Nanobody variants against an acetoacetate decarboxylase

The target is acetoacetate decarboxylase from Pseudonocardiaceae.

Target sequence: MSSPQPPRPLPATPDTTPEHGMSDHALSEYPPAPWRLTADAYLSLWTVPVADLSRLPAGERPVTVGGTAFVATAWFDYLPSGQMSYHELLSAVVVRSGLTPTATITEIWVDSPASKAGGRNLWAIPKELADLEFAHGRGFNATAVAAGAGAPAGEGVAGGEGVAGGDWIATAAFSPRPALPARVPASFAIRQESAGGPLTSAVRSSAKPGAATAAWNINPHGPLGYLAGRTPMFSAHLSGARIRFGG

Starting nanobody, numbered sequentially rather than by an antibody scheme: EVQLVESGGGLVQPGGSLTLSCAASGFSILFFNMAWYRQAPGKKRELVAGITARGSTKYMDSVKGRFTISRDNAKNSVYLQMNSLRAEDTAVYYCATLKGYNPNKRFRASKVSLWGQGTLVTVSS

In silico complex, binder last:
Amino acid sequence: MSSPQPPRPLPATPDTTPEHGMSDHALSEYPPAPWRLTADAYLSLWTVPVADLSRLPAGERPVTVGGTAFVATAWFDYLPSGQMSYHELLSAVVVRSGLTPTATITEIWVDSPASKAGGRNLWAIPKELADLEFAHGRGFNATAVAAGAGAPAGEGVAGGEGVAGGDWIATAAFSPRPALPARVPASFAIRQESAGGPLTSAVRSSAKPGAATAAWNINPHGPLGYLAGRTPMFSAHLSGARIRFGG
Amino acid sequence: EVQLVESGGGLVQPGGSLTLSCAASGFSILFFNMAWYRQAPGKKRELVAGITARGSTKYMDSVKGRFTISRDNAKNSVYLQMNSLRAEDTAVYYCATLKGYNPNKRFRASKVSLWGQGTLVTVSS
Repeated sequence: MSSPQPPRPLPATPDTTPEHGMSDHALSEYPPAPWRLTADAYLSLWTVPVADLSRLPAGERPVTVGGTAFVATAWFDYLPSGQMSYHELLSAVVVRSGLTPTATITEIWVDSPASKAGGRNLWAIPKELADLEFAHGRGFNATAVAAGAGAPAGEGVAGGEGVAGGDWIATAAFSPRPALPARVPASFAIRQESAGGPLTSAVRSSAKPGAATAAWNINPHGPLGYLAGRTPMFSAHLSGARIRFGG
Repeated sequence: EVQLVESGGGLVQPGGSLTLSCAASGFSILFFNMAWYRQAPGKKRELVAGITARGSTKYMDSVKGRFTISRDNAKNSVYLQMNSLRAEDTAVYYCATLKGYNPNKRFRASKVSLWGQGTLVTVSS
């Protein structure tokens, strides 16, 4: 018995199982659903006029207050204690979906080809590749630069002059306060457009949350440019997050 | 806890061979990119060899043709076969897991998410 059977995944909710994307684990590009990941995360919540949400699919209805929608941006530092380790930046719009807290991811970058392939194939999450650099010290600093099709090799990316691909997306600095010592559970859904219609994926998580302040620099000509010049209404960090995605 | 544990280091004569092993515990390496780095006294830690989850490899120029990185996902282990050893190969060798992947700048140390404790290789007469 050279290796034990992996534990069975937790049961998925009925009728919400993601697409079966893999035929053989020995040949698999990415893990089967559900994914069990651990992370430290840094997030900001923004208020944005609905008119500025042209990126939201036409069939989605944002949650609004007085013509204003809510956008979450988050940096995830996925740790080796989960099934994959990589960096991620995302933006998501809070959307209406009965009583279940739900968001639609409108932009997402990872520096893992396995995560890109799996997120797209399993959950229709529109992951793209980027060069993501995170630094931990007194606080947290992050930089995202798009990988971009057609980006020049070597030194062709020289300061963000609107060249196709390879342009900077955002930087952020977070100053986190100490996290609460207790884990707080959270459950919500991610809803994405797909070729077969809307696809809703369950997310179950727990983490030790803490408040933070955040300073963002966003390329106004980049994919998050609709947030440039705005100030987030709230920022936080999640310490030791345990995330079960897709089931 | 998650960890990487290296073994197989030691004293060897120039021209000799060693096999380094790296065993992961507390997590599966199946979907991780893995690498060996080394650090000689007073020098910066440098990439020796890397291997992606799908098996693609990269070597520093000075070890090409002499060193071979391999992985055994069933044993949750990564190996470095070192042949034709030279005095300049003397260093502490570290196994590492990587966060992310950039095809143009593969296996950068800033992308390391987990380091082993290291194993000493001394190449000396």

All structures and binding outcomes described here are computed predictions, not measurements.

The first mutant carries K99R in the binder's CDR3, where the lysine forms a salt bridge with target D77 and lies against S85, Y86 and H87. It ranks far better than the start and becomes the running best. Arginine keeps those contacts and adds hydrogen bonds to target S85, H87 and the backbone of Y78. Its broad guanidinium group can reach more acceptors than a lysine amine, which probably outweighs the salt bridges that binder R108 and K111 lose as the nanobody shifts.

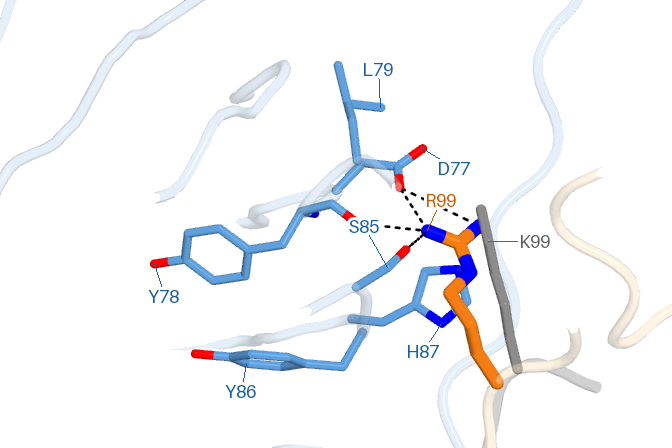
K99R beside target D77, Y78, S85, Y86 and H87, with the old side chain gray, the new one orange and target residues blue. Throughout, dashed lines are the polar contacts of just the one model drawn; the description keeps to bonds found in a majority of the models.

The next mutant combines A53D in CDR2 with K111R in CDR3. The alanine has no lasting contact, while the lysine pairs with target E133 and hydrogen-bonds to the backbone of L132. The combination ranks worse and is set aside. Binder D53 finds no steady partner, and R111 keeps the lysine's contacts while adding a salt bridge to target D111. Elsewhere, binder R54 gains a hydrogen bond to the backbone of target E29, and binder R99 loses its bond to S85. These mixed changes do not clearly explain the decline.

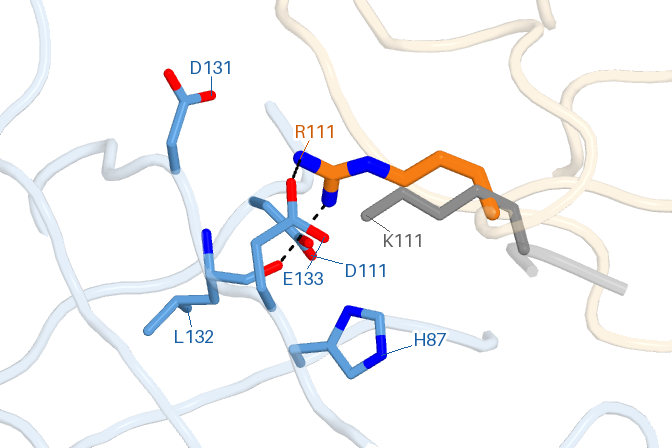
K111R with target D111, D131, L132 and E133.

A53D is then paired with F32M in CDR1, replacing a phenylalanine that rests on target P80, M84 and S85. This mutant ranks better, and both substitutions join R99 in the running best. Methionine covers the same target residues, and the aspartate only grazes target A114. A flexible nonpolar chain may fit this loop more comfortably than a rigid ring, though this comparison cannot divide the credit.

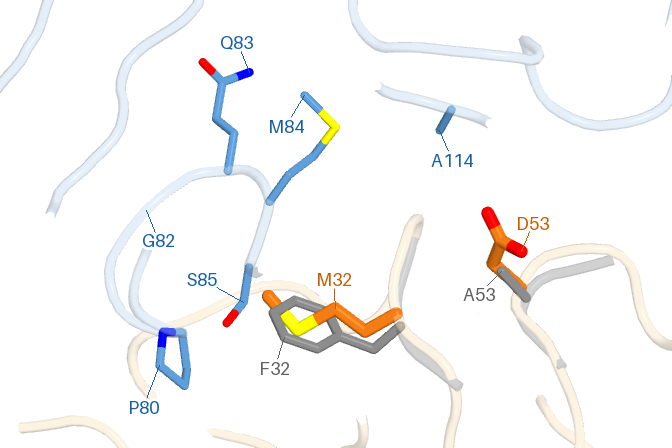
F32M and A53D with target P80, M84, S85 and A114.

G100Q puts a side chain on a CDR3 glycine that just brushes target D111. The result ranks far worse, so glycine stays. The mutant cannot be placed reliably on the target, leaving no new contacts to interpret. There may be too little room for a side chain, or the loop may need a backbone shape that glycine adopts most easily.

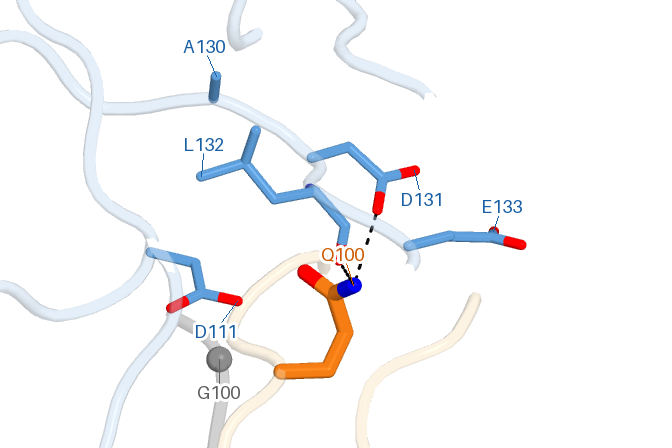
G100Q near target D111, A130 and D131.

F31Y and R99K come together. Binder F31, in CDR1, sits against target E29, Y30, P31 and M84, while R99 holds its polar network with target D77, Y78, S85 and H87. The pair ranks worse and is dropped. Tyrosine keeps the ring's contacts apart from E29, and lysine retains the D77 salt bridge without arginine's hydrogen bonds. Undoing K99R could account for the decline, so the effect of the tyrosine remains uncertain.

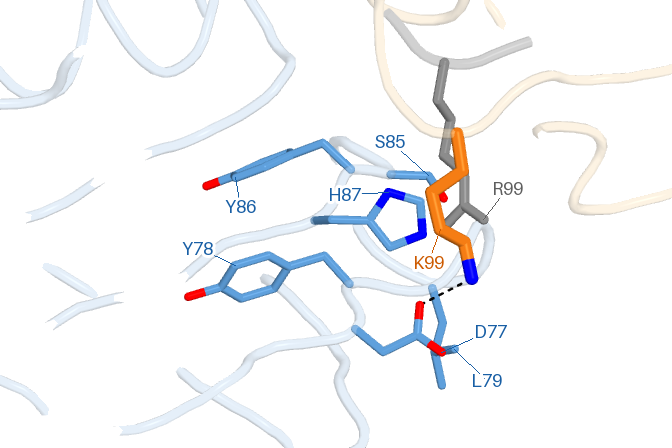
R99K with target D77, Y78, S85 and H87.

Another mutant replaces the same arginine through R99Y and adds N102S, at a CDR3 asparagine that hydrogen-bonds to target D131. It ranks far worse than the running best, and neither change is kept. No dependable binding arrangement emerges. Tyrosine cannot form the salt bridge, and its stiff ring may be unable to present a hydroxyl to the groups around target S85, but losing the asparagine could also matter.

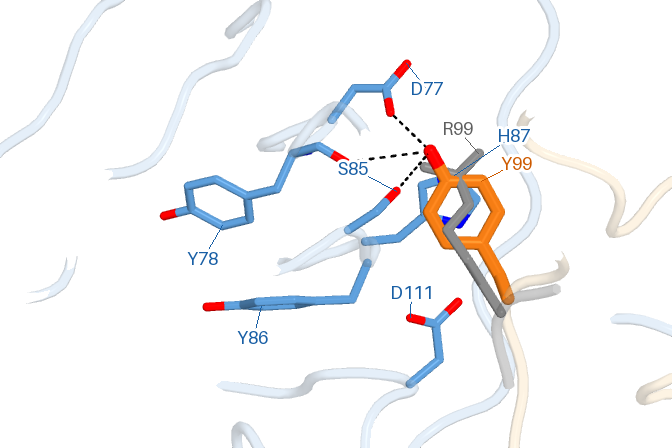
R99Y with target D77, S85, Y86 and H87.

M32V and Y101L alter CDR1 and CDR3 together. The methionine touches target P80, M84 and S85. The tyrosine makes a backbone-to-backbone hydrogen bond with target D111 and spreads over D111, P113, L129, A130 and D131. Ranking worse, this mutant leaves the running best unchanged. Valine reaches only S85, while leucine loses the backbone bond and the contacts with A130 and D131. Both smaller side chains cover less of the target, and either may be responsible.

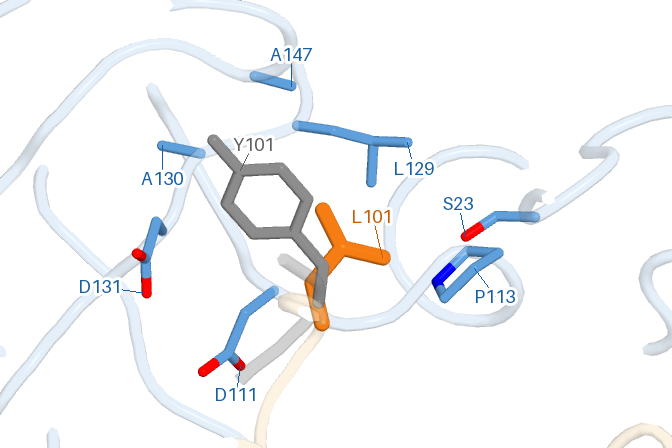
Y101L with target D111, P113, L129, A130 and D131.

G100S, made alone, returns to the glycine at the edge of target D111. It ranks far worse and is discarded. Serine makes only glancing contact with target D111 and D131, which does little to explain so large a fall. Since a small side chain fares poorly, as glutamine does, the loop plausibly depends on glycine's compactness or backbone freedom.

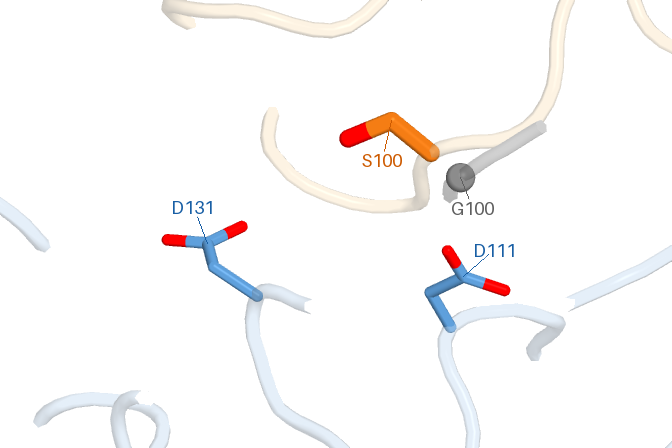
G100S near target D111 and D131.

F31L exchanges the ring lying against target E29, Y30, P31 and M84 for a branched aliphatic chain. The mutant ranks far worse, and F31 is retained. Leucine still meets P31 and M84 but no longer reaches E29 or Y30. Hydrophobicity alone seems insufficient here, and the broad, flat face of a ring probably matches this stretch better.

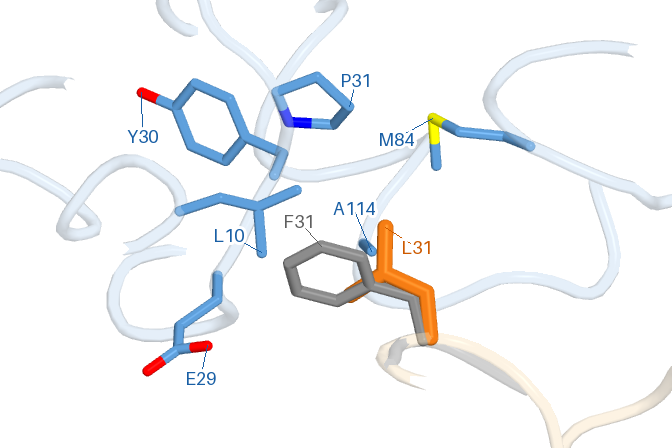
F31L with target E29, Y30, P31 and M84, the old binder laid onto the new pose.

D53H and R99S replace the aspartate that skims target A114 and the arginine bonded to target D77, Y78, S85 and H87. Together they rank better, giving a running best with M32, H53 and S99. Histidine leans on target E29 and hydrogen-bonds to its backbone. Serine gives up the salt bridge but bonds to target S85 and the backbone of Y86, while binder G100 gains a backbone-to-backbone bond with S85. The short side chain may let CDR3 settle closer while preserving hydrogen bonding, although neither substitution can be credited separately.

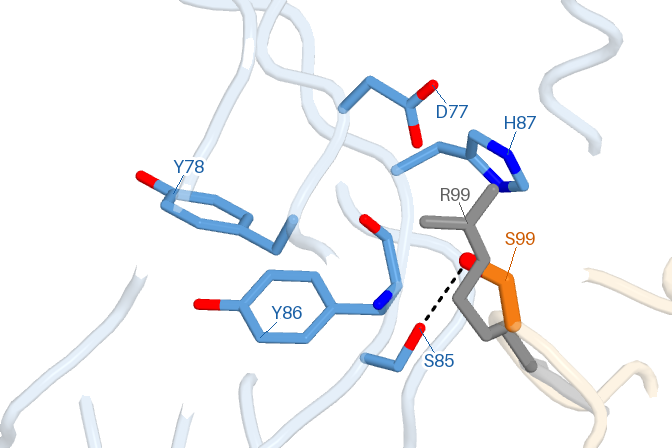
R99S with target D77, S85, Y86 and H87, the old binder superimposed on the new pose.

I51V trims a CDR2 residue that has no persistent contact with the target. The mutant ranks about the same, and the running best keeps isoleucine. Valine makes no steady contact either, so the missing methyl group probably matters little to the interface.

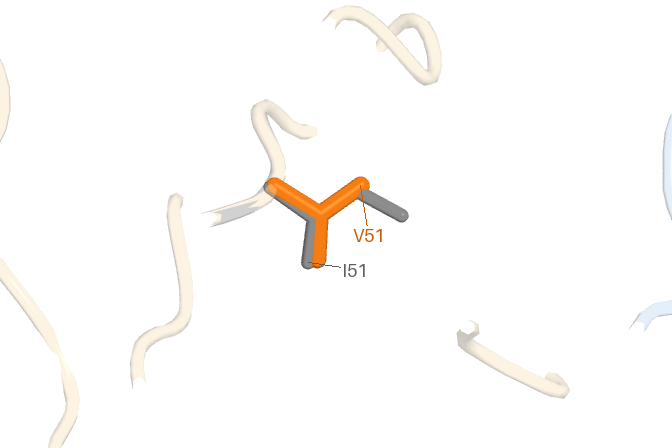
I51V, with the old binder laid onto the new pose and no target residue close enough to draw.

G100S is now combined with Y101F. The glycine's backbone bonds to that of target S85, and the tyrosine's to that of target D111, with its side chain by target P113. This pair ranks far worse and is not carried forward. Phenylalanine keeps the D111 bond and touches more of the target, including L129, A130, D131 and A147. However, position 100 loses its bond to S85, and binder S99 and S110 lose their hydrogen bonds too. Given its earlier result alone, G100S is the likelier cause, and the wider contact does not appear to compensate.

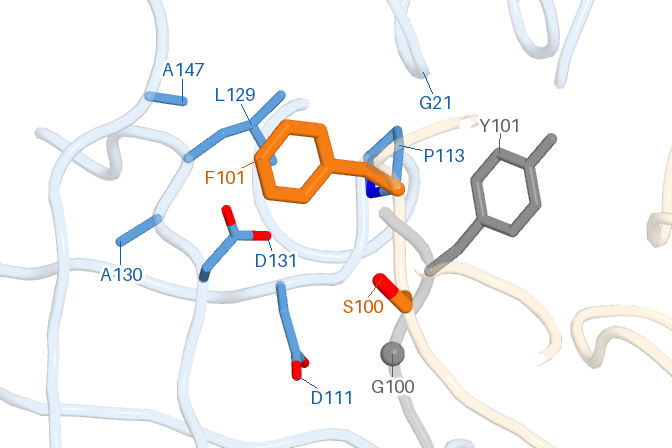
G100S and Y101F with target D111, P113, L129, A130, D131 and A147, the old binder overlaid on the new pose.

M32F restores the starting residue where methionine lies across target P80, M84 and S85. The reversal ranks worse, so methionine remains. The ring meets the same residues and also target Q83, but binder F27 loses its contact with P80. This single substitution supports a preference for methionine, perhaps because it adapts to the loop without displacing neighboring parts of CDR1.

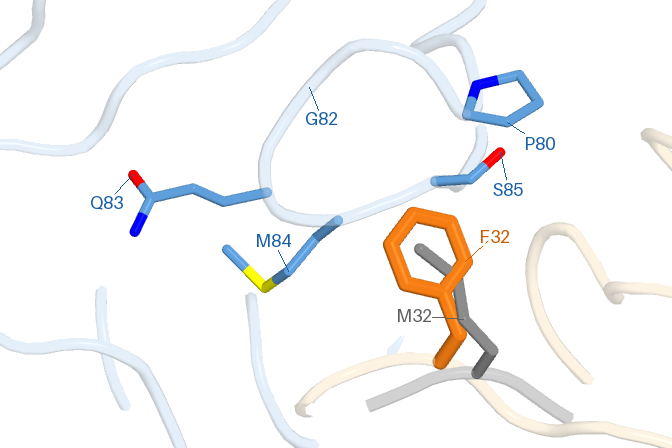
M32F with target P80, Q83, M84 and S85.

F31N and N104K change the ring that now covers target S28, E29, Y30 and P31, and a CDR3 asparagine with no regular partner. The mutant ranks far worse and is set aside. Its position on the target is too uncertain for contacts to be assigned. Loss of the aromatic surface would agree with the F31L result, though a contribution from the new lysine cannot be excluded.

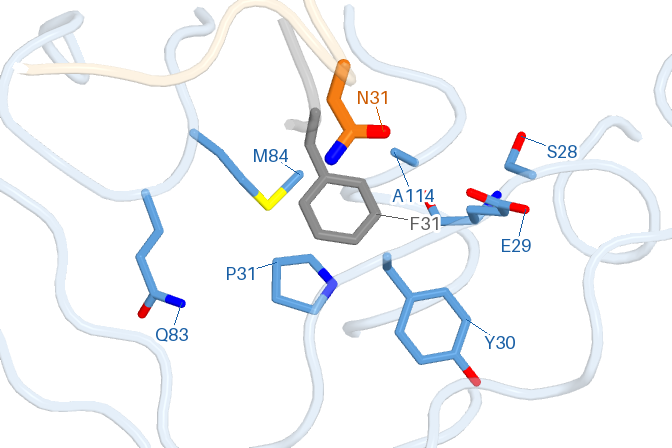
F31N with target S28, E29, Y30 and P31.

Y101N places a small amide where tyrosine rests on target P113 and shares a backbone hydrogen bond with target D111. Against the running best it ranks far worse, and tyrosine stays. Asparagine preserves both contacts, and binder N102 gains bonds to target D111 and A130, while binder S110 loses its bond to target E133. The contacts alone do not account for the size of the drop. An aromatic ring may simply bury the proline more effectively than a polar amide can.

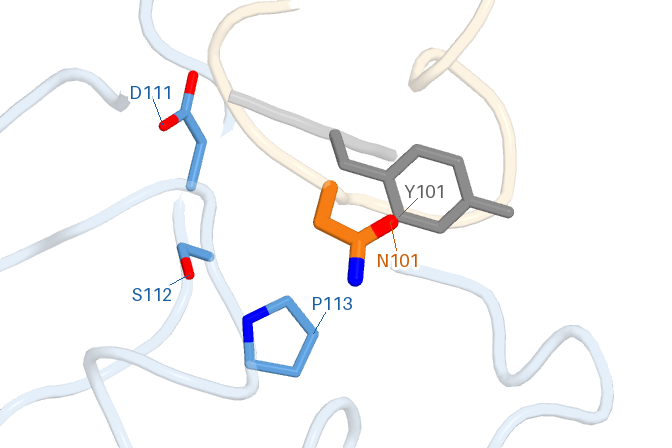
Y101N with target D111, S112 and P113.

S99L and S110N replace two CDR3 serines, the first hydrogen-bonded to target S85 and the backbone of Y86, the second to target E133. This mutant ranks far worse, and both serines are kept. Leucine lies against target S85, Y86 and H87 without bonding to them, and asparagine scarcely reaches E133. The bonds from binder G100 to target S85 and from binder H53 to target E29 also disappear. A nonpolar side chain probably leaves the polar groups around S85 unsatisfied, but S110N may share the cost.

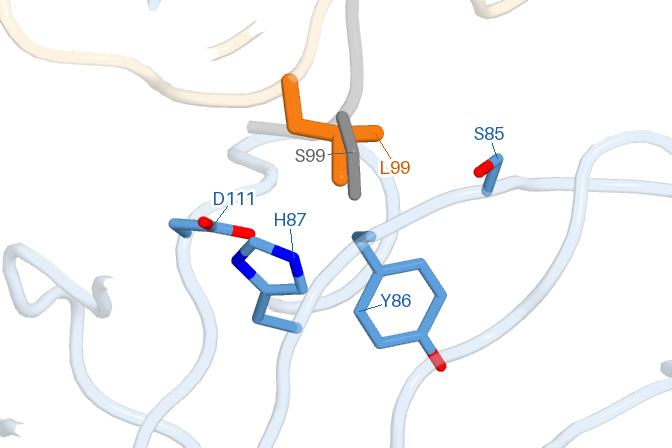
S99L with target S85, Y86 and H87, the old binder laid onto the new pose.

The best design overall is the one reached with D53H and R99S. It differs from the start by F32M, A53H and K99S, ranks far better than the start, and has a confidently predicted interface.

Its sequence: EVQLVESGGGLVQPGGSLTLSCAASGFSILFMNMAWYRQAPGKKRELVAGITHRGSTKYMDSVKGRFTISRDNAKNSVYLQMNSLRAEDTAVYYCATLSGYNPNKRFRASKVSLWGQGTLVTVSS

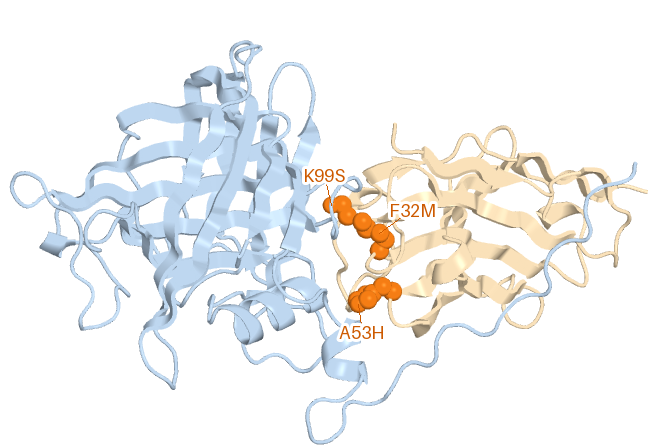
The whole final complex, with the target pale blue, the binder pale orange and side chains that differ from the start as orange spheres.

Against this target, the predictions favor a binder that packs with CDR1 and hydrogen-bonds closely with CDR3. In CDR1, they prefer phenylalanine at position 31 against target S28 to P31, and flexible methionine at 32 over target P80, M84 and S85. In CDR3, position 99 does best with a side chain that hydrogen-bonds around target S85: arginine outranks lysine, and serine ranks better still when accompanied by histidine at 53 in CDR2, which engages target E29. Glycine is favored at 100, and tyrosine at 101 beside target P113. Binder R108, S110 and K111 supply positive and polar groups to the target's acidic D111, D131 and E133, although no mutant isolates their contributions.

The predictions argue most clearly against adding a side chain at binder position 100 or removing the ring at 31 or 101. Leucine and tyrosine at 99 and valine at 32 also look unfavorable, though each appears only alongside another substitution. Additional contacts do not by themselves improve predicted binding, particularly when existing hydrogen bonds or packing are lost in exchange.